Scientist: The target is a PIN domain ribonuclease of the VapC toxin family, from a Bryobacterales bacterium: MVAVDTNVLVRFLVDDDPDQSRAARALFASEAVWIPKTVILETNWVLCSLFGLTDVEVARALSRLLSVENVQIEDSTAVGDALALVERGMELADALHLLSRPRDARFVSFDKQLVRRARRAGADRVEELR

The starting binder is an antibody Fv, numbered sequentially along each chain: VH: QVQLQESGPGLVAPSQSLSITCTVSGFSSTISGANWVRQPPGKGLEWLGMINRDGTANYNSALKSRLSISKDNSKSQVFLKMNSLHTDDTARYYCARWGSIDKFYWGQGTTLTVSS VL: DIVLTQSPASLSASVGETVTITCRASGNLDGFIAWYQQKQGKSPQLLVYYNNRLADGVPSRFSGSGSGTQYSLKINSLQPDDFGSYYCQHLDKKHRTFGGGTKLEIK

A model of the two together, with the target as the first chain:
Amino acid sequence: MVAVDTNVLVRFLVDDDPDQSRAARALFASEAVWIPKTVILETNWVLCSLFGLTDVEVARALSRLLSVENVQIEDSTAVGDALALVERGMELADALHLLSRPRDARFVSFDKQLVRRARRAGADRVEELR
Amino acid sequence: QVQLQESGPGLVAPSQSLSITCTVSGFSSTISGANWVRQPPGKGLEWLGMINRDGTANYNSALKSRLSISKDNSKSQVFLKMNSLHTDDTARYYCARWGSIDKFYWGQGTTLTVSS
Amino acid sequence: DIVLTQSPASLSASVGETVTITCRASGNLDGFIAWYQQKQGKSPQLLVYYNNRLADGVPSRFSGSGSGTQYSLKINSLQPDDFGSYYCQHLDKKHRTFGGGTKLEIK
Repeated sequence: MVAVDTNVLVRFLVDDDPDQSRAARALFASEAVWIPKTVILETNWVLCSLFGLTDVEVARALSRLLSVENVQIEDSTAVGDALALVERGMELADALHLLSRPRDARFVSFDKQLVRRARRAGADRVEELR
Repeated sequence: QVQLQESGPGLVAPSQSLSITCTVSGFSSTISGANWVRQPPGKGLEWLGMINRDGTANYNSALKSRLSISKDNSKSQVFLKMNSLHTDDTARYYCARWGSIDKFYWGQGTTLTVSS
Repeated sequence: DIVLTQSPASLSASVGETVTITCRASGNLDGFIAWYQQKQGKSPQLLVYYNNRLADGVPSRFSGSGSGTQYSLKINSLQPDDFGSYYCQHLDKKHRTFGGGTKLEIK
């Protein structure tokens, strides 16, 4: 089993550097791969901010990793649920914070837009702190 | 081999429009994350804008009303258009993009002179 | 748009010295900053991305640091090939503003 960093995951998802993409694909083909939750978040930032992909395109690409048999993602249920919230209009960082909470916890934020977007996406117990 | 090459008119009169082309090779056929940056003689770098994968663009707010960035994936080309040129638009114009998280590729740039 | 103010605007130093260039932002960058080197007559080259990560092929005598609204590029043991201009850039999703630049001259 190998854990991968953001650059390895980016090369696996985006075929823009033939040599590094070939090495990343070979690793994913030959090993059981484990991906930290923080690498998922950083990969989202890289693909959206540096590579100019849309939030939804990236969320779909990352969601496919959850179905790959030899790939394990840290906290995969929360990650999968967070990616679904991105498709309903949330930022991935906010969705991950929200879905990483204990089952019955309230989520409290000063950010009115975060609270509004979370409620629209169907999340409950999300509250503005005044 | 990754390559970015700018081509443009070299000399343009004031009040006219600029059109510069960036030819991109060594990347996937769908162009994403290509940036335009200019540098007036003896001055610093100024980011102009970028083209996203879906064909939308983001622009420098101060220049937004005069700029248009577009692409043609089939030709591997990104286009910069700038209207209402003035002499202060004289600069070297670069296209540039990320190749990976730790690599950022620049073209050699093309010089635009705005003069009568 | 976030404004980036670099200081100093110019700097003279001797080979072997350590120099620090600063980039102050008008708002929080959350570490989303890059640093570039531009030698006379050449295209810029990436040195540092995401605050403190070295670009491919960049020697470890270069380092980035900072948080919030204040960031720095440090060059240890200055070499003759290091003179030129240095720029910081905000790595935002929509707006990628450059700082005004710092010209490094070798005495």

How does it sit?

Colleague: Heavy Trp98 lies against target Leu50 and Phe51, while light Phe32 and Leu91 meet target Trp45. Around this hydrophobic patch are salt bridges and hydrogen bonds, several to the target's backbone. All structures and outcomes here are computed, and none is confirmed by measurement.

Scientist: The first step is heavy S28I with light R53I. What do the old residues touch?

Colleague: Heavy Ser28 hydrogen-bonds to target Asp16, and light Arg53 forms a salt bridge with target Glu42. The pair ranks worse. No reliable pose emerges, but isoleucine's side chain can make neither interaction, which may explain the loss.

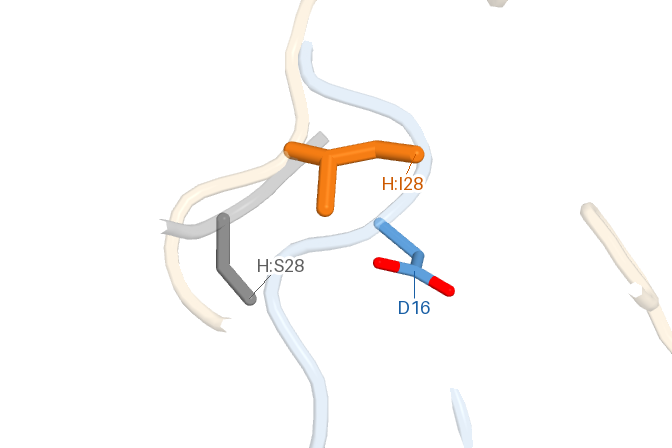
Heavy S28I near target Asp16, with the old side chain gray, the new one orange and the target's residues blue. The close-ups each come from a single predicted structure, whose polar contacts are dashed; the discussion ignores those that don't recur across predictions.

Scientist: And heavy R53S?

Colleague: The arginine bonds backbone to backbone with target Gly52, rests on Leu53 and pairs with Glu57. The predicted effect is positive, so the change is kept. Serine retains the first two contacts, hydrogen-bonds to target Glu57 and adds a bond to Gly52's backbone. A short polar side chain probably suits this close approach.

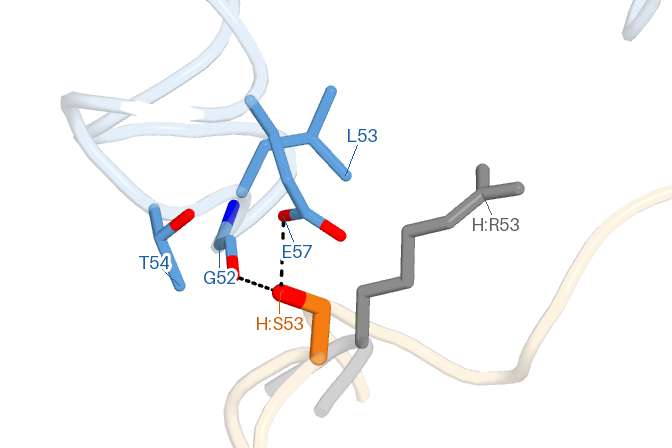
Heavy R53S beside target Gly52, Leu53, Thr54 and Glu57.

Scientist: What about heavy G33T with heavy S53F?

Colleague: Heavy Gly33 shares a backbone hydrogen bond with target Phe51, and heavy Ser53 holds the adjoining loop. The predicted loss is large. The pose is uncertain, though added bulk could crowd either backbone contact.

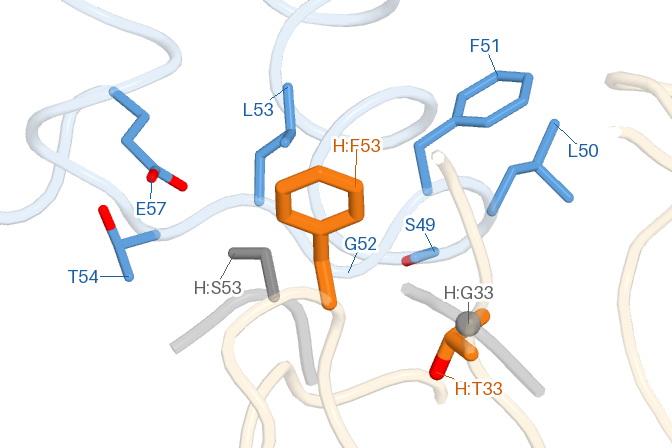
Heavy S53F and G33T near target Phe51, Gly52 and Glu57.

Scientist: Heavy G99S with light L91V?

Colleague: The glycine grazes target Asp16 and Phe51, and the leucine contacts Trp45 and Leu50. Together the changes are expected to enhance affinity, and both carry forward. Heavy Ser99's backbone bonds to target Arg11, light Val91 keeps target Trp45, and heavy Ile101 shifts from target Asn7 to Glu42. The loops may settle better, but neither change can be credited alone.

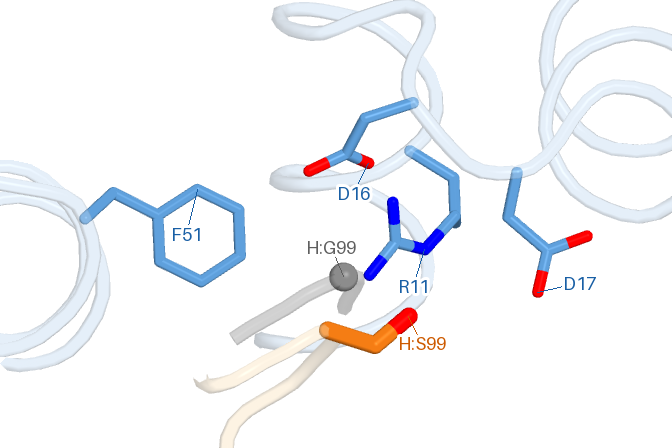
Heavy G99S near target Arg11, Asp16, Asp17 and Phe51.

Scientist: How do heavy S29H and M50Q fare?

Colleague: The serine only skims target Asp15, as the methionine does Ser49 and Gly52. This ranks worse than the best design so far. Histidine finds no lasting contact and glutamine stays marginal, while heavy Ile101 gains target Trp45. These contacts don't explain the result.

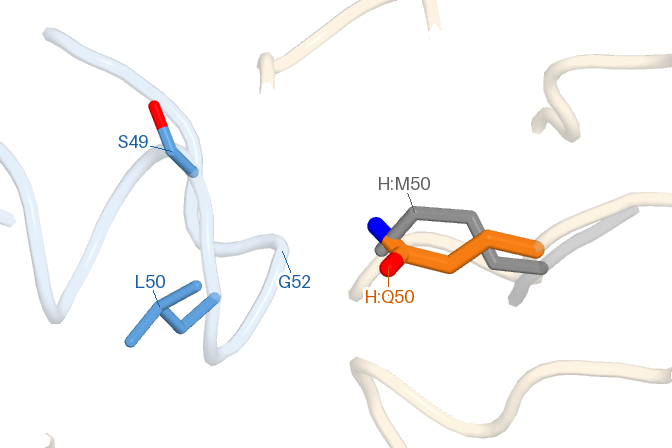
Heavy M50Q near target Ser49, Leu50 and Gly52.

Scientist: Then heavy S32G with light R53N?

Colleague: Heavy Ser32 bonds to target Phe51's backbone, and light Arg53 pairs with target Glu42. The step is expected to hurt. Both interactions vanish, as does heavy Ile101's contact with target Glu42. The missing hydroxyl, the missing charge or both are likely responsible.

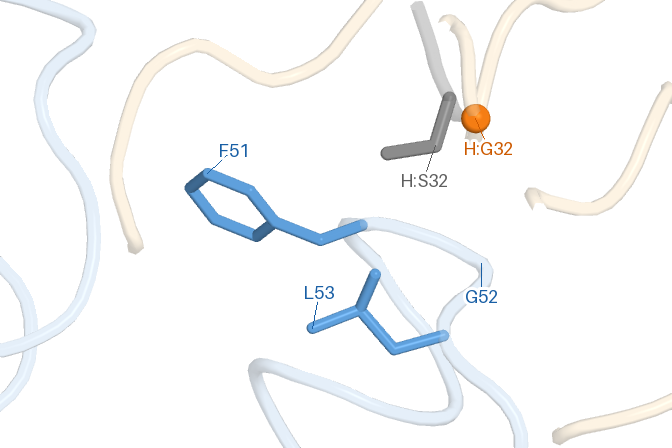
Heavy S32G beside target Phe51, Gly52 and Leu53.

Scientist: What of heavy S53V and S99R?

Colleague: Heavy Ser53 bonds to target Gly52 and Glu57, and heavy Ser99's backbone to target Arg11. The design ranks far worse and cannot be placed with confidence. Valine lacks the hydroxyl, and the new arginine might repel target Arg11.

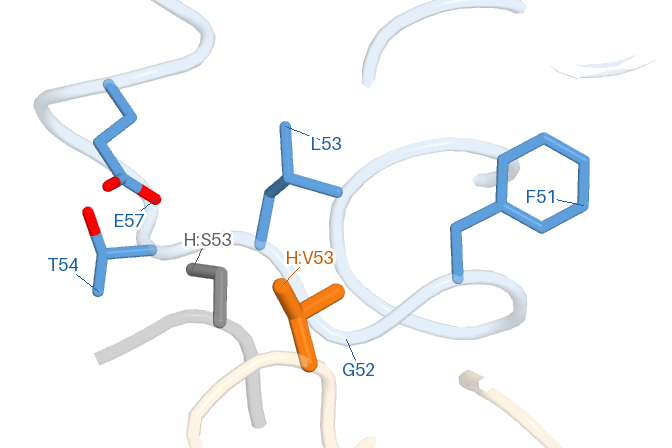
Heavy S53V near target Gly52, Leu53 and Glu57.

Scientist: And heavy S53A with heavy R97G?

Colleague: The serine has those same bonds, and heavy Arg97 forms a salt bridge with target Asp16. The predicted effect is strongly negative, with no dependable pose. Both replacements are smaller, so lost polar interactions or a looser loop seem likelier than crowding.

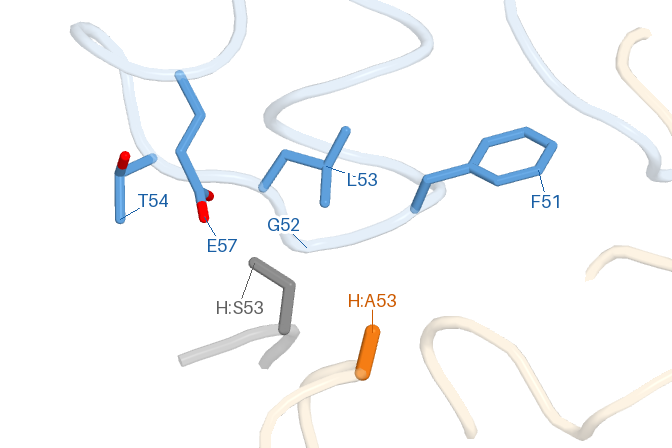
Heavy S53A near target Gly52, Leu53 and Glu57.

Scientist: Next, heavy S100Y and D102E?

Colleague: Both old residues brush target Asn7, and the serine also Arg11 and Phe51. Predicted affinity is about the same, so neither is kept. Tyrosine spreads over target Val10, Arg11, Val14, Asp16 and Asp17, bonding to Ser21 and Asp17's backbone, while glutamate pairs with Arg11. Heavy Ser99 loses its bond to that arginine, perhaps offsetting the additions.

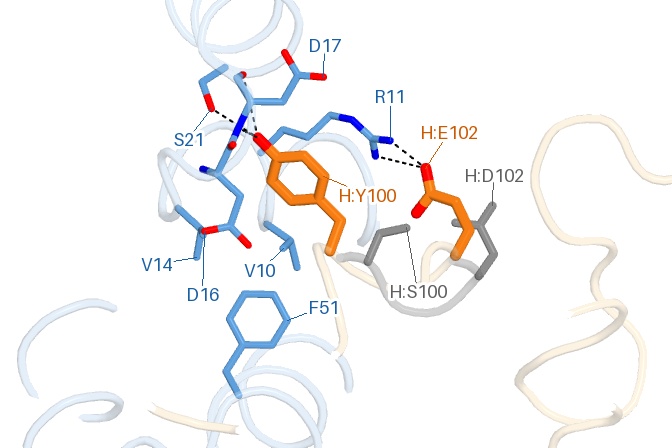
Heavy S100Y and D102E among target Val10, Arg11, Val14, Asp17 and Ser21.

Scientist: Heavy N52Y with heavy W98T?

Colleague: The asparagine just reaches target Gly52, and the tryptophan rests on Leu50. The result is a large predicted loss. Yet tyrosine lies against target Gly52, and threonine against Leu50 and Phe51. Threonine probably buries much less of this hydrophobic patch than an indole ring, though the tyrosine may share the blame. Heavy Ser99's bond to target Arg11 also goes.

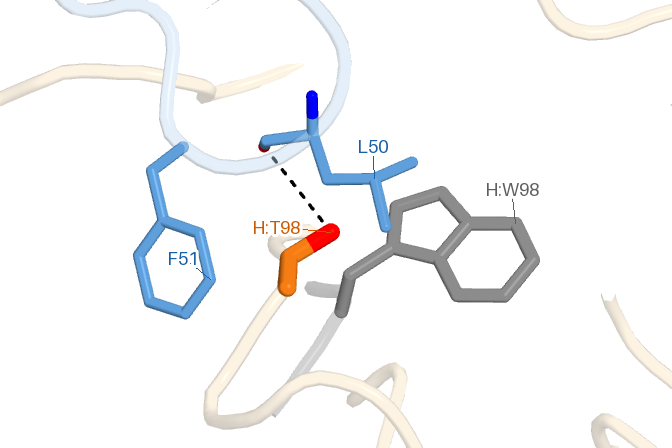
Heavy W98T beside target Leu50 and Phe51.

Scientist: What does heavy M50S do alone?

Colleague: The methionine lightly touches target Ser49 and Gly52. Replacing it is expected to reduce affinity. Serine makes no stable contact, although heavy Asn52 now meets target Gly52. Since glutamine here also belongs to a losing step, methionine may support the binder's own loops.

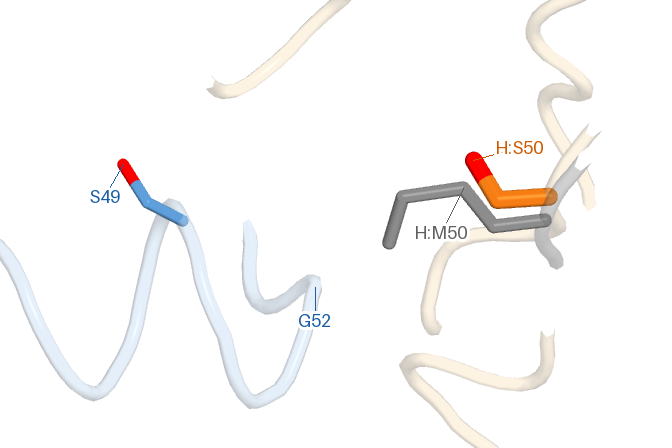
Heavy M50S near target Ser49 and Gly52.

Scientist: How about heavy G26R and D54R?

Colleague: The glycine grazes target Asp16 and Pro18, and the aspartate sits against Thr54. This ranks far worse. Heavy Arg26 finds no steady partner. Heavy Arg54 gains a salt bridge to target Glu57, but heavy Ser53 loses a bond to target Gly52's backbone, so the new bridge may disturb its neighbour's fit.

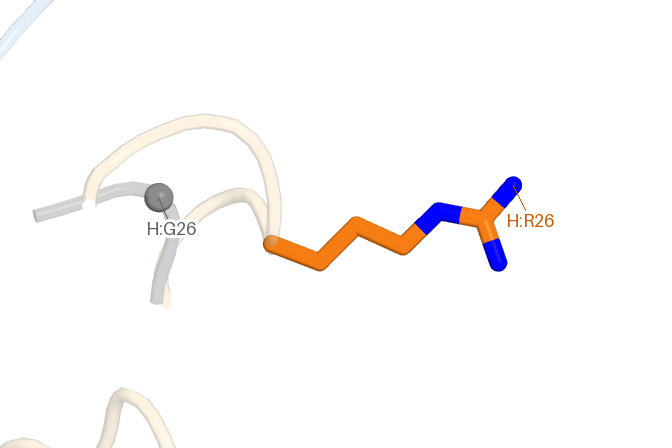
Heavy G26R, with no target residue close enough to draw.

Scientist: And heavy N52R with light R96K?

Colleague: Heavy Asn52 skims target Gly52, and light Arg96 bonds to target Ser49's backbone. There is a predicted gain, making this the best design so far. Lysine keeps the bond, and heavy Arg52 only brushes target Gly52 through Thr54. Heavy Ser53 adds a bond to target Thr54's backbone, so the benefit may be indirect, from either change.

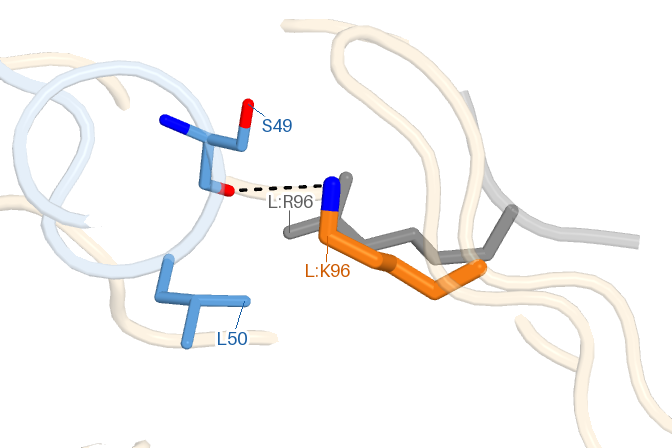
Light R96K beside target Ser49 and Leu50.

Scientist: What happens with heavy G33R and S99I?

Colleague: The glycine bonds to target Phe51's backbone, and the serine now only grazes Asp16 and Phe51. The predicted effect is negative. Arginine pairs with target Asp16 and leans on Phe51, and isoleucine's backbone bonds to Arg11. However, heavy positions 32 and 33 lose their bonds to target Phe51, and heavy Lys103 its salt bridge to target Asp17, which plausibly costs more.

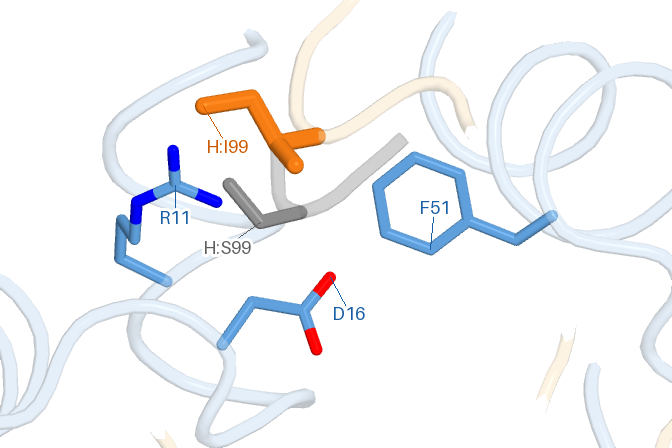
Heavy S99I near target Arg11, Asp16 and Phe51.

Scientist: Light G31F with light Y50Q?

Colleague: The glycine scarcely meets target Trp45, while the tyrosine lies against Glu42 and hydrogen-bonds to it. The design ranks about level and is set aside. Phenylalanine finds no lasting contact, and glutamine preserves the hydrogen bond, which may matter more than the ring.

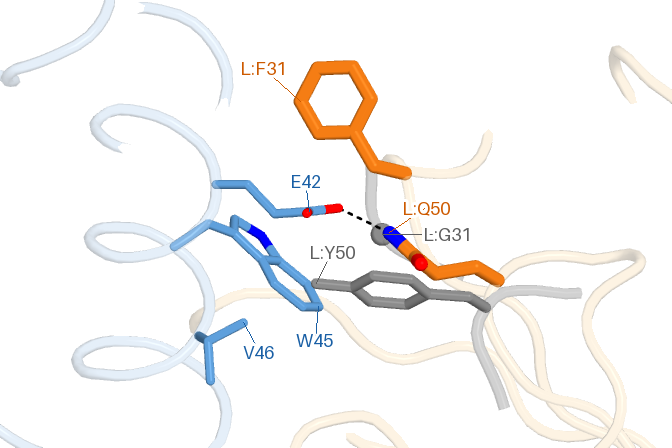
Light Y50Q and G31F near target Glu42, Trp45 and Val46.

Scientist: And heavy I101V with heavy D102E?

Colleague: The isoleucine contacts target Thr6, Asn7 and Val46, and the aspartate brushes Asn7. The predicted effect is roughly neutral, so neither is adopted. Both new residues touch the target only lightly, but light Tyr50 and Val91 gain contact with target Trp45, possibly compensating.

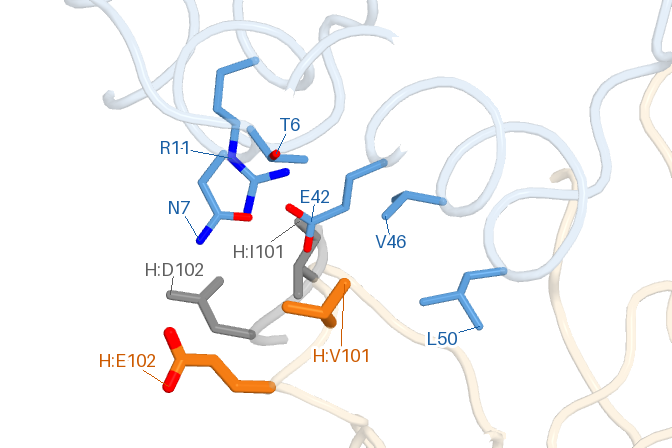
Heavy I101V and D102E near target Thr6, Asn7, Glu42 and Val46.

Scientist: Which design is best overall?

Colleague: The one carrying heavy N52R, R53S and G99S with light L91V and R96K. It ranks far better than the start, with a confidently predicted interface: VH: QVQLQESGPGLVAPSQSLSITCTVSGFSSTISGANWVRQPPGKGLEWLGMIRSDGTANYNSALKSRLSISKDNSKSQVFLKMNSLHTDDTARYYCARWSSIDKFYWGQGTTLTVSS VL: DIVLTQSPASLSASVGETVTITCRASGNLDGFIAWYQQKQGKSPQLLVYYNNRLADGVPSRFSGSGSGTQYSLKINSLQPDDFGSYYCQHVDKKHKTFGGGTKLEIK

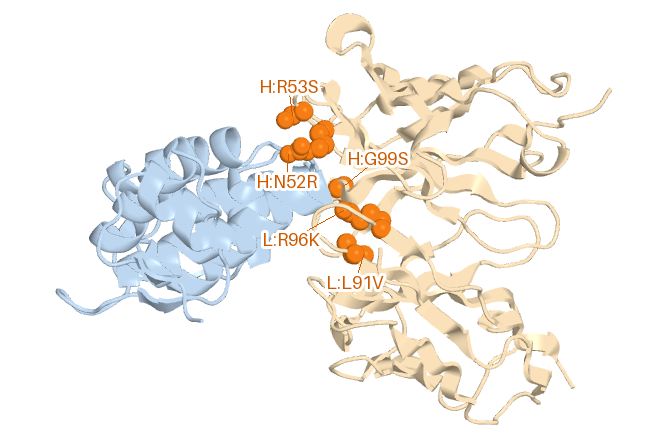
The final complex, with the target pale blue, the binder pale orange and the changed side chains as orange spheres.

Scientist: So what does this target want from a binder?

Colleague: The predictions favor hydrogen bonds to its backbone from Ser49 to Thr54. These come from small residues at heavy Ser32, Gly33 and Ser53, and a long donor at light Lys96. Heavy Ser53 is the only gain isolated to one change.

They also favor keeping aromatics at heavy Trp98 and light Phe32, over target Leu50 and Trp45, with an aliphatic side chain at heavy 101. The target's acids are met by positive or polar partners: heavy Arg97 for Asp16, light Lys93 for Asp55 and Glu91, and a hydrogen-bond donor at light 50 for Glu42.

They disfavor shrinking heavy Met50 to serine and, judging from paired changes, adding bulk at heavy 33 or 53, removing the hydroxyl at heavy 32 or 53, or replacing light Arg53. New salt bridges are not expected to help when they cost those backbone bonds.